Student: The target is a DUF3316 domain-containing protein from Vibrio: MKKVTTTLLASAGLIFASTSWAALQTPPPNYTFTTKHYSKTTELYGSQQAAYDAGVVLLANLQAASPQELKAKFNVIAYDPTETNSIELKDGAEISTKVIIDEQGDTRYQGVVKVGYQYLKRDENS

The starting binder is a nanobody, numbered sequentially like the target: QVQLQESGGGTVQPGGSLKLSCSAAPESLSSGDLVGWFRQAPGQEREFVAGIWWDDGRTYYADSVKGRFTISRDNAMNAVYLQMNSVKAEDTAVYYCAAFRLRGGSGGRRSIAYWGQGTQVTVSS

Structure prediction before any mutation:
């Protein structure tokens, strides 16, 4: 018997079964992928570690959010469910900290979270 | 591939205690993982409860549970625990274990989220 990898059909099926067009990396007809970036800062902290940890929690909350929550948070204008349900975070989130001198002259730290996100946008009619 | 399994949910009286467990398999949790607990009450968004960094055991808590809940890990058992003390009616929710893994490489970093199925905690007298 020939060695047939059962993963060939399963891999193709999994890509389609995940139903997110991001999984296929090819948009459906009449849609285009739109990629945007989002940046959010944390509260101020007395240490760099606390600010960084707060940034990680902020990212974790974004990753837990539904597409509808992301639509509101990112102010995405979406006209149909295909656009809304396609909203997702991209890989490569960045967490950093920055130094801020507060109004009292004390050193404070703030977490900075930067993420990319992607969604389908319906092509305009001609 | 990491699969997370929660246990320990149930009914508890206000002011009581309950301990949740989460085990990971077949792949071990590793350095760079943030592992923790989220909860979702009916009609509410899922919210962060507590997290622990797998490498150094550093912890982080939501303000609503600070001083009442304790997260811990067991590296040998590949498990994370949430000790819930002084529970309140507001703690009633489905509790989800989650692991957030950053995988790095030249040119990019990938974040991967793994979620358990959830375990119900009900606080009632």
């Amino acid at each position: 018997m020939k060695k047939v990898t059962t993963t060939l059909l399963a891999s193709a099926g999994l890509i389609f079964a995940s139903t997110s067009w991001a999984a296929l990396q090819t948009p459906p007809p009449n849609y285009t992928f739109t990629t945007k970036h989002y940046s959010k800062t944390t509260e101020l902290y007395g240490s760099q570690q606390a600010a960084y940890d707060a940034g990680v929690v902020l990212l974790a909350n974004l990753q837990a959010a539904s597409p509808q929550e992301l639509k509101a948070k990112f102010n995405v204008i979406a006209y149909d469910p295909t656009e809304t349900n396609s909203i997702e975070l991209k890989d490569g989130a960045e967490i950093s900290t920055k130094v801020i001198i507060d109004e009292q002259g004390d050193t404070r730290y703030q977490g900075v979270v930067k993420v990319g996100y992607q969604y389908l946008k319906r092509d305009e009619n001609s | 591939q990491v699969q997370l399994q929660e246990s320990g949910g149930g009914t508890v009286q206000p002011g009581g205690s309950l301990k949740l467990s989460c085990s990971a398999a077949p792949e071990s949790l590793s350095s760079g993982d943030l592992v923790g607990w989220f909860r979702q009450a009916p009609g509410q968004e899922r919210e962060f409860v507590a997290g622990i960094w797998w490498d150094d055991g550093r912890t982080y808590y939501a303000d609503s549970v600070k001083g009442r809940f304790t997260i811990s890990r067991d590296n040998a058992m590949n498990a994370v625990y949430l000790q819930m003390n002084s529970v309140k009616a507001e703690d009633t929710a489905v509790y989800y274990c989650a692991a957030f893994r950053l995988r790095g490489g030249s040119g990019g970093r990938r974040s991967i989220a793994y979620w358990g199925q959830g375990t119900q905690v009900t606080v009632s007298s």

Where does it sit?

Tutor: Mainly against a target helix running through Q49, D53, V56, V57, A60, Q63 and A64, with its CDR3 loop reaching the target's D91. All structures and outcomes here are computational predictions, computed rather than measured.

Student: What does R58T+Y60L do?

Tutor: It ranks lower than the start. In the binder's CDR2, R58 forms a salt bridge with target D53 and rests on Q49, while Y60 also leans on D53. Threonine and leucine cannot supply that charge, and no reliable pose emerges.

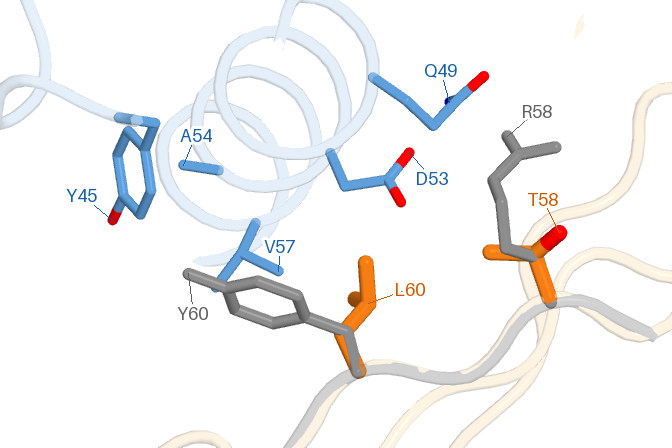
R58T+Y60L on the earlier pose near target Q49 and D53, with old side chains gray, new ones orange and target residues blue. Here and below, any dashes link polar atoms that lie close in one sampled model; a bond that most other predictions lack is treated as absent in the text.

Student: And R58S+R109Y?

Tutor: This candidate also ranks lower. Serine gives up the same salt bridge, while R109 in CDR3 only grazes target D91, G92 and A93. The placement becomes uncertain, so tyrosine's contacts are unknown.

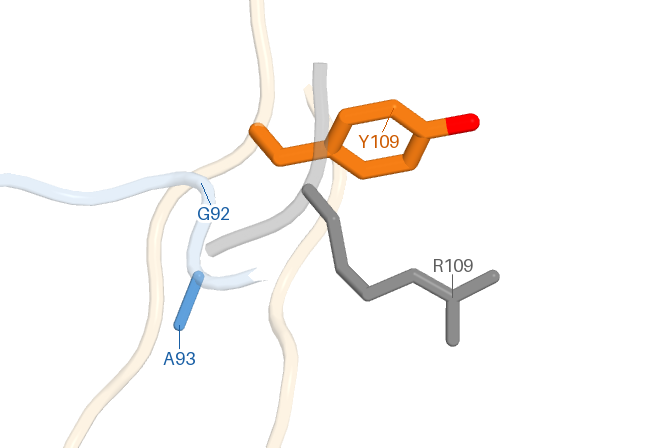
R109Y on the earlier pose, beside target G92 and A93.

Student: How about W53E+R58A?

Tutor: Lower, with no dependable pose. Binder W53 lies against target V56. Glutamate could put a negative charge near target D53 just as alanine removes the positive one.

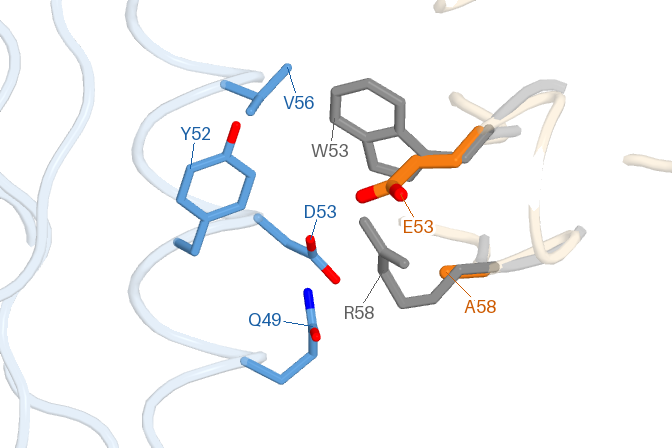
W53E+R58A on the earlier pose, with target Q49, D53 and V56.

Student: What about R58T+Y60H+S111Q?

Tutor: It ranks lower too, its pose unresolved. Both CDR2 partners of target D53 change, as does S111, which hydrogen-bonds to target Q63. Every candidate so far loses R58, suggesting its salt bridge matters, though none changes it alone.

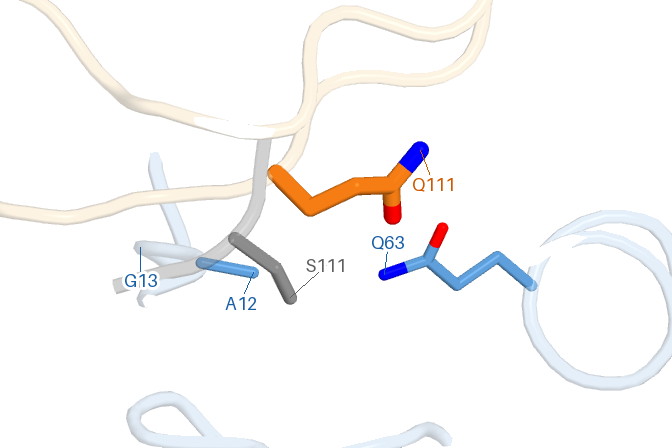
S111Q with target A12, G13 and Q63.

Student: What happens with W53F+R110N?

Tutor: It ranks far higher and becomes the running best. The smaller ring keeps target V56 and adds D53. At binder 110, a salt bridge with target D91 gives way to asparagine brushing D91 and G92. The pose shifts, perhaps to a better fit, but neither replacement can claim the gain alone.

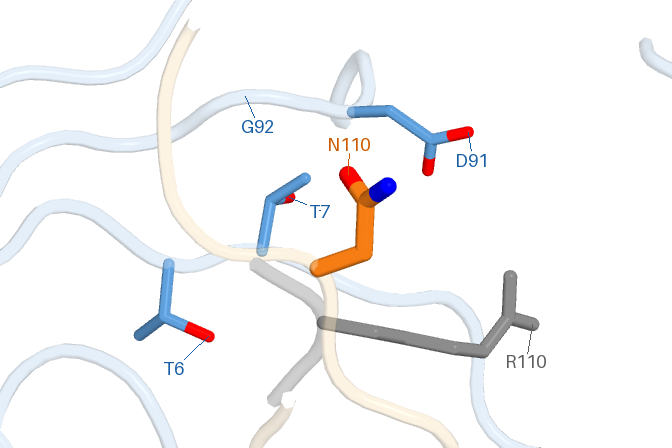
R110N near target T6, T7, D91 and G92.

Student: Building on that, L34P+Y60G+R109G?

Tutor: It ranks far lower, and no trustworthy pose remains. In CDR1, L34 covers target V56 and V57. Binder Y60 now hydrogen-bonds to target Y45 and lies against D53, A54 and V57, while R109 contributes little contact. Glycine removes the tyrosine ring entirely, and proline may distort CDR1.

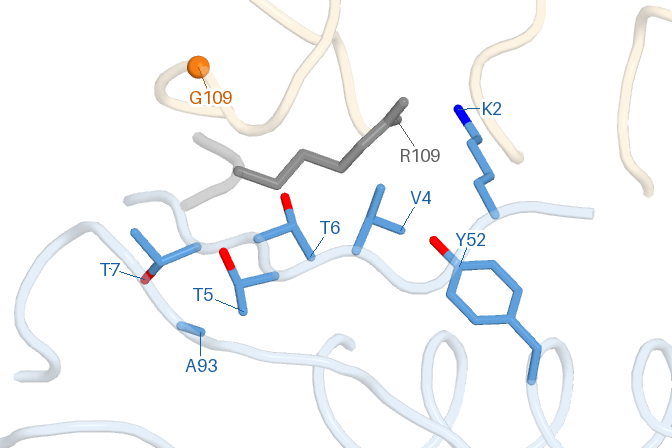
R109G on the earlier pose, near target Y52 and A93.

Student: And F53E+I112P?

Tutor: Far lower, in a different pose. Binder 53 trades packing on target D53 and V56 for a hydrogen bond to N61. Binder I112 has no stable contact, and proline there just skims target Y45. Charge repulsion or a constrained CDR3 could be responsible.

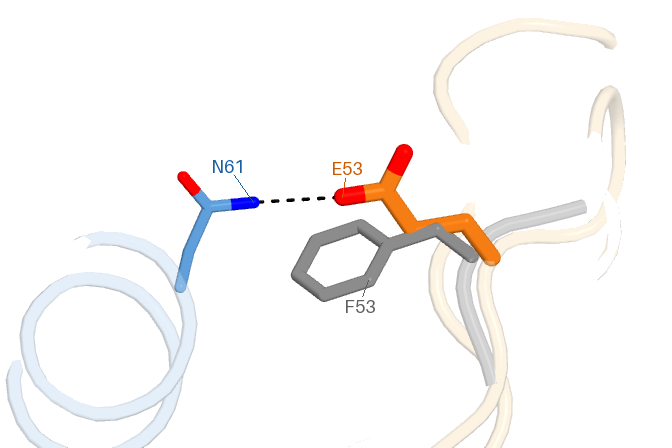
F53E near target N61, with the old binder laid onto the new pose.

Student: What of L34I+N110G+I112P?

Tutor: That ranks far lower, with no convincing placement. It reshapes the side chain on target V56 and V57 and removes the asparagine grazing D91 and G92. Glycine and proline may also alter CDR3's shape, which would fit both candidates carrying I112P.

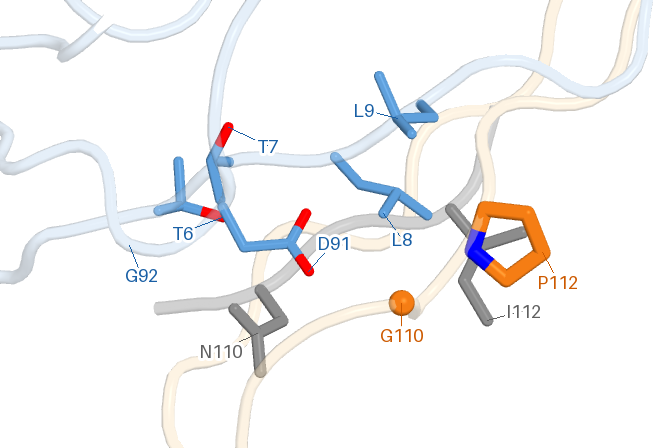
N110G+I112P on the earlier pose, with target L8, L9, D91 and G92.

Student: How does F100L+R109L fare?

Tutor: It ranks higher and takes over as the running best. In CDR3, L100 keeps the phenylalanine's contacts with target A60 and Q63. Where R109 made glancing contact, L109 nestles against target I95 and forms backbone hydrogen bonds with G92 and A93. That closer fit may help, though the replacements arrive together.

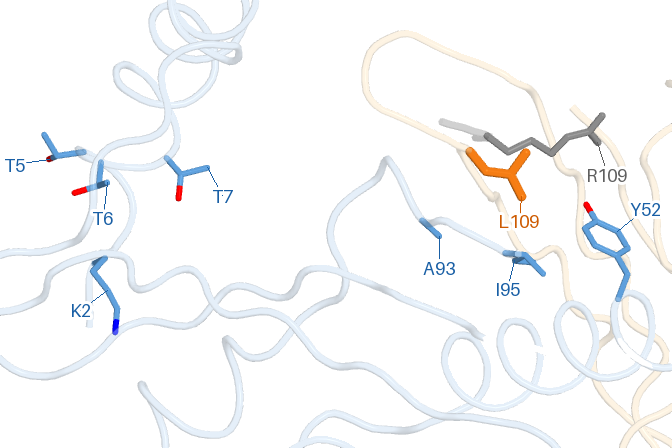
R109L beside target Y52, A93 and I95.

Student: Then F53S+L109Q?

Tutor: It ranks about level, so the running best stays. Serine loses target D53 and V56, and glutamine leaves G92, A93 and I95 to brush E88. As the pose shifts, binder L34 and F38 lose contacts, but F48 gains target A60, Y60 gains target V56, and binder D63 hydrogen-bonds to target Y45. These may offset the losses.

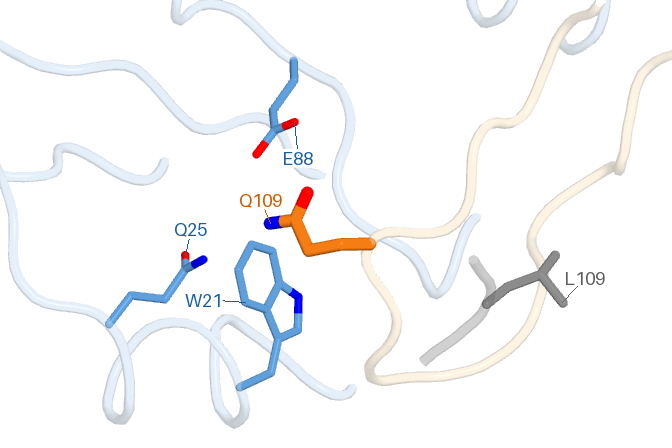
L109Q near target W21, Q25 and E88, with the old binder laid onto the new pose.

Student: What about R58Y+L109Y+S111T?

Tutor: Far lower, without a credible pose. Tyrosine cannot replace R58's salt bridge to target D53. The candidate also puts a bulky ring where L109 meets target I95 and alters the serine bonded to target Q63, so the cause is not isolated.

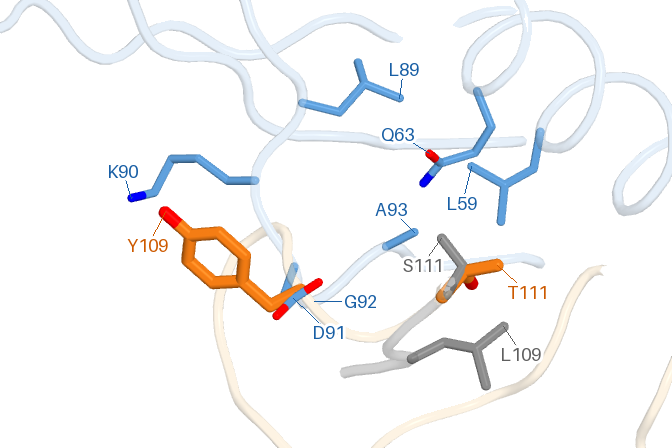
L109Y+S111T on the earlier pose, with target Q63, G92 and A93.

Student: And F53L+A113G?

Tutor: This one ranks lower. Leucine lets go of target D53 and V56, and glycine loses a faint touch on target Q63. The pose shifts, with the same gains and losses elsewhere as F53S+L109Q, so the contacts do not readily explain their different outcomes.

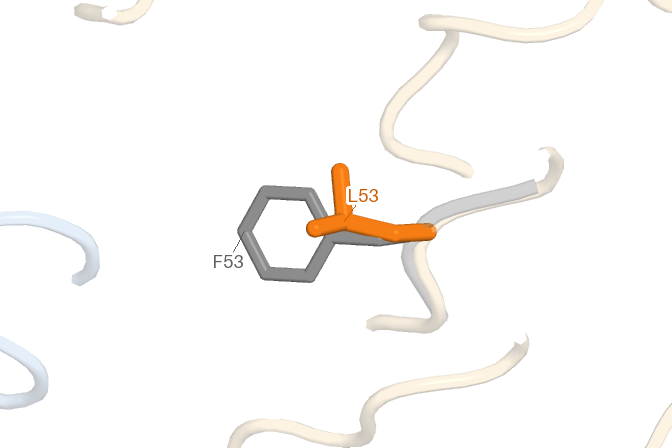
F53L with the old binder laid onto the new pose and no target residue close enough to draw.

Student: What does D33L+L100W+L109R give?

Tutor: A higher rank and a new running best, in a different pose. W100 keeps target A60 and hydrogen-bonds to Q63, which leucine's side chain cannot do. The restored R109 leaves target G92, A93 and I95 for a salt bridge with E88. Binder 33 has no lasting contact before or after. The new polar pairings plausibly help, but their shares are unknown.

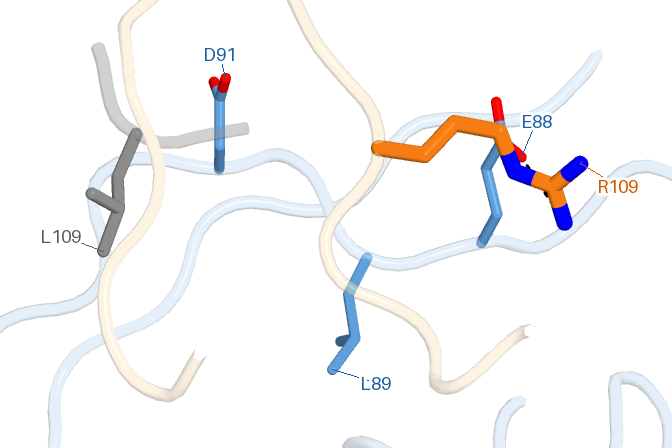
L109R near target E88, L89 and D91, with the old binder laid onto the new pose.

Student: How about Y60D+R101N+G108M?

Tutor: It ranks far lower, and its placement is uncertain. Aspartate replaces the ring on target D53 and V56, inviting repulsion. Binder R101 and G108 bond through backbone to target Q63 and D91, respectively, and new side chains might disturb that geometry, especially in place of glycine.

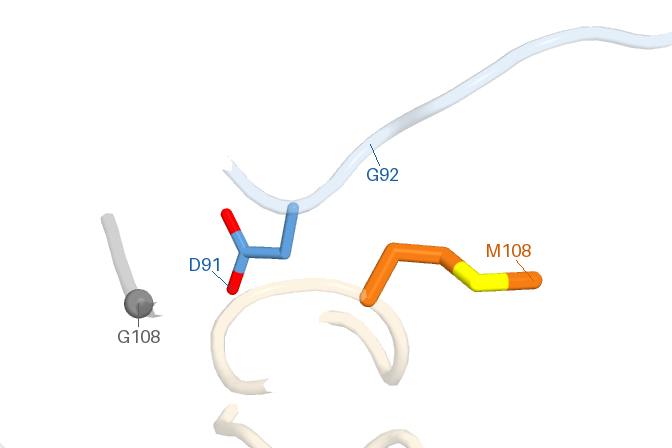
G108M on the earlier pose, beside target D91 and G92.

Student: And Y60H+R109I+N110F?

Tutor: The candidate ranks far lower, with a shifted pose. H60 keeps target V56 and hydrogen-bonds to D53. I109 touches target W21 and E88 but has no salt bridge. F110 still packs along target Q63 and L89 through D91, yet loses asparagine's side-chain bond to Q63 and backbone bond to L89. Added packing apparently cannot replace those polar contacts.

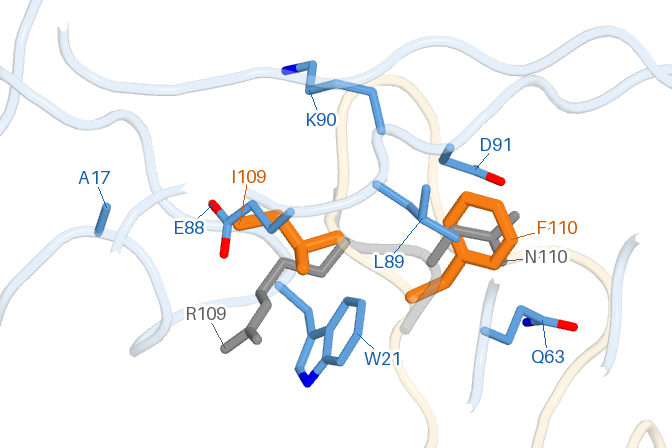
R109I+N110F with target W21, Q63, E88, L89 and D91.

Student: What happens with R103T+G105S?

Tutor: The rank is about unchanged, and the running best stands. Unlike R103, threonine settles against target L8 and A93, while serine skims target D91 as glycine does. The shifted pose costs binder G108 and N110 their contacts with D91, possibly cancelling the gain.

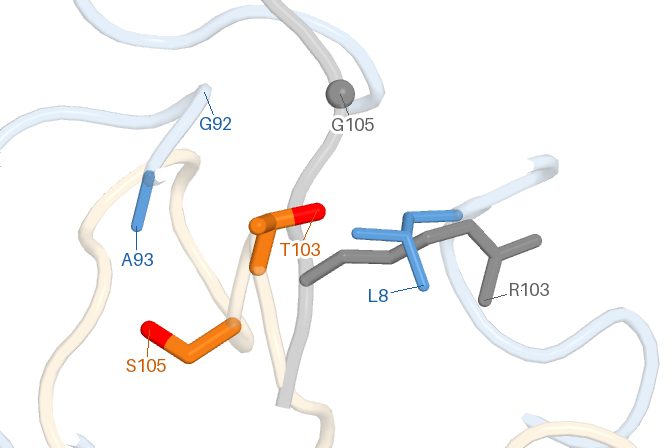
R103T+G105S near target L8, G92 and A93, with the old binder laid onto the new pose.

Student: Which design is best overall?

Tutor: The one carrying D33L+W53F+F100W+R110N, with R109 restored. It ranks far higher than the start and has a confidently predicted interface: QVQLQESGGGTVQPGGSLKLSCSAAPESLSSGLLVGWFRQAPGQEREFVAGIFWDDGRTYYADSVKGRFTISRDNAMNAVYLQMNSVKAEDTAVYYCAAWRLRGGSGGRNSIAYWGQGTQVTVSS

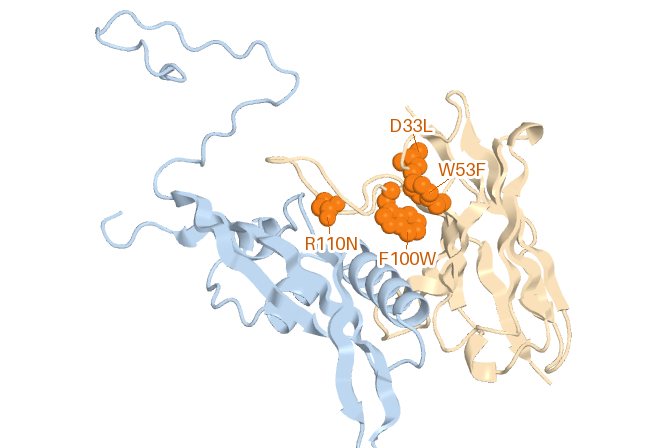
The final complex, with the target pale blue, the binder pale orange and side chains differing from the start as orange spheres.

Student: So what does this target want?

Tutor: The predictions favor a hydrophobic cover for its helix, bordered by specific polar contacts. Binder F38, F48, W100, L102, I112 and W115 spread over target V56 through A64. Arginines at binder 58 and 109 suit target D53 and E88, and tyrosine at 60 covers D53 and V56. Target Q63 takes hydrogen bonds from binder W100 and N110 and from the CDR3 backbone, which also pairs with target L89 and D91. Binder 53 is less constrained, with no steady contact in the final pose.

The predictions disfavor replacing binder R58 or Y60, putting acidic side chains near target D53, proline at binder 112, and trading N110's hydrogen bonds for bulk. Each of these comes from combined replacements, so each remains an inference.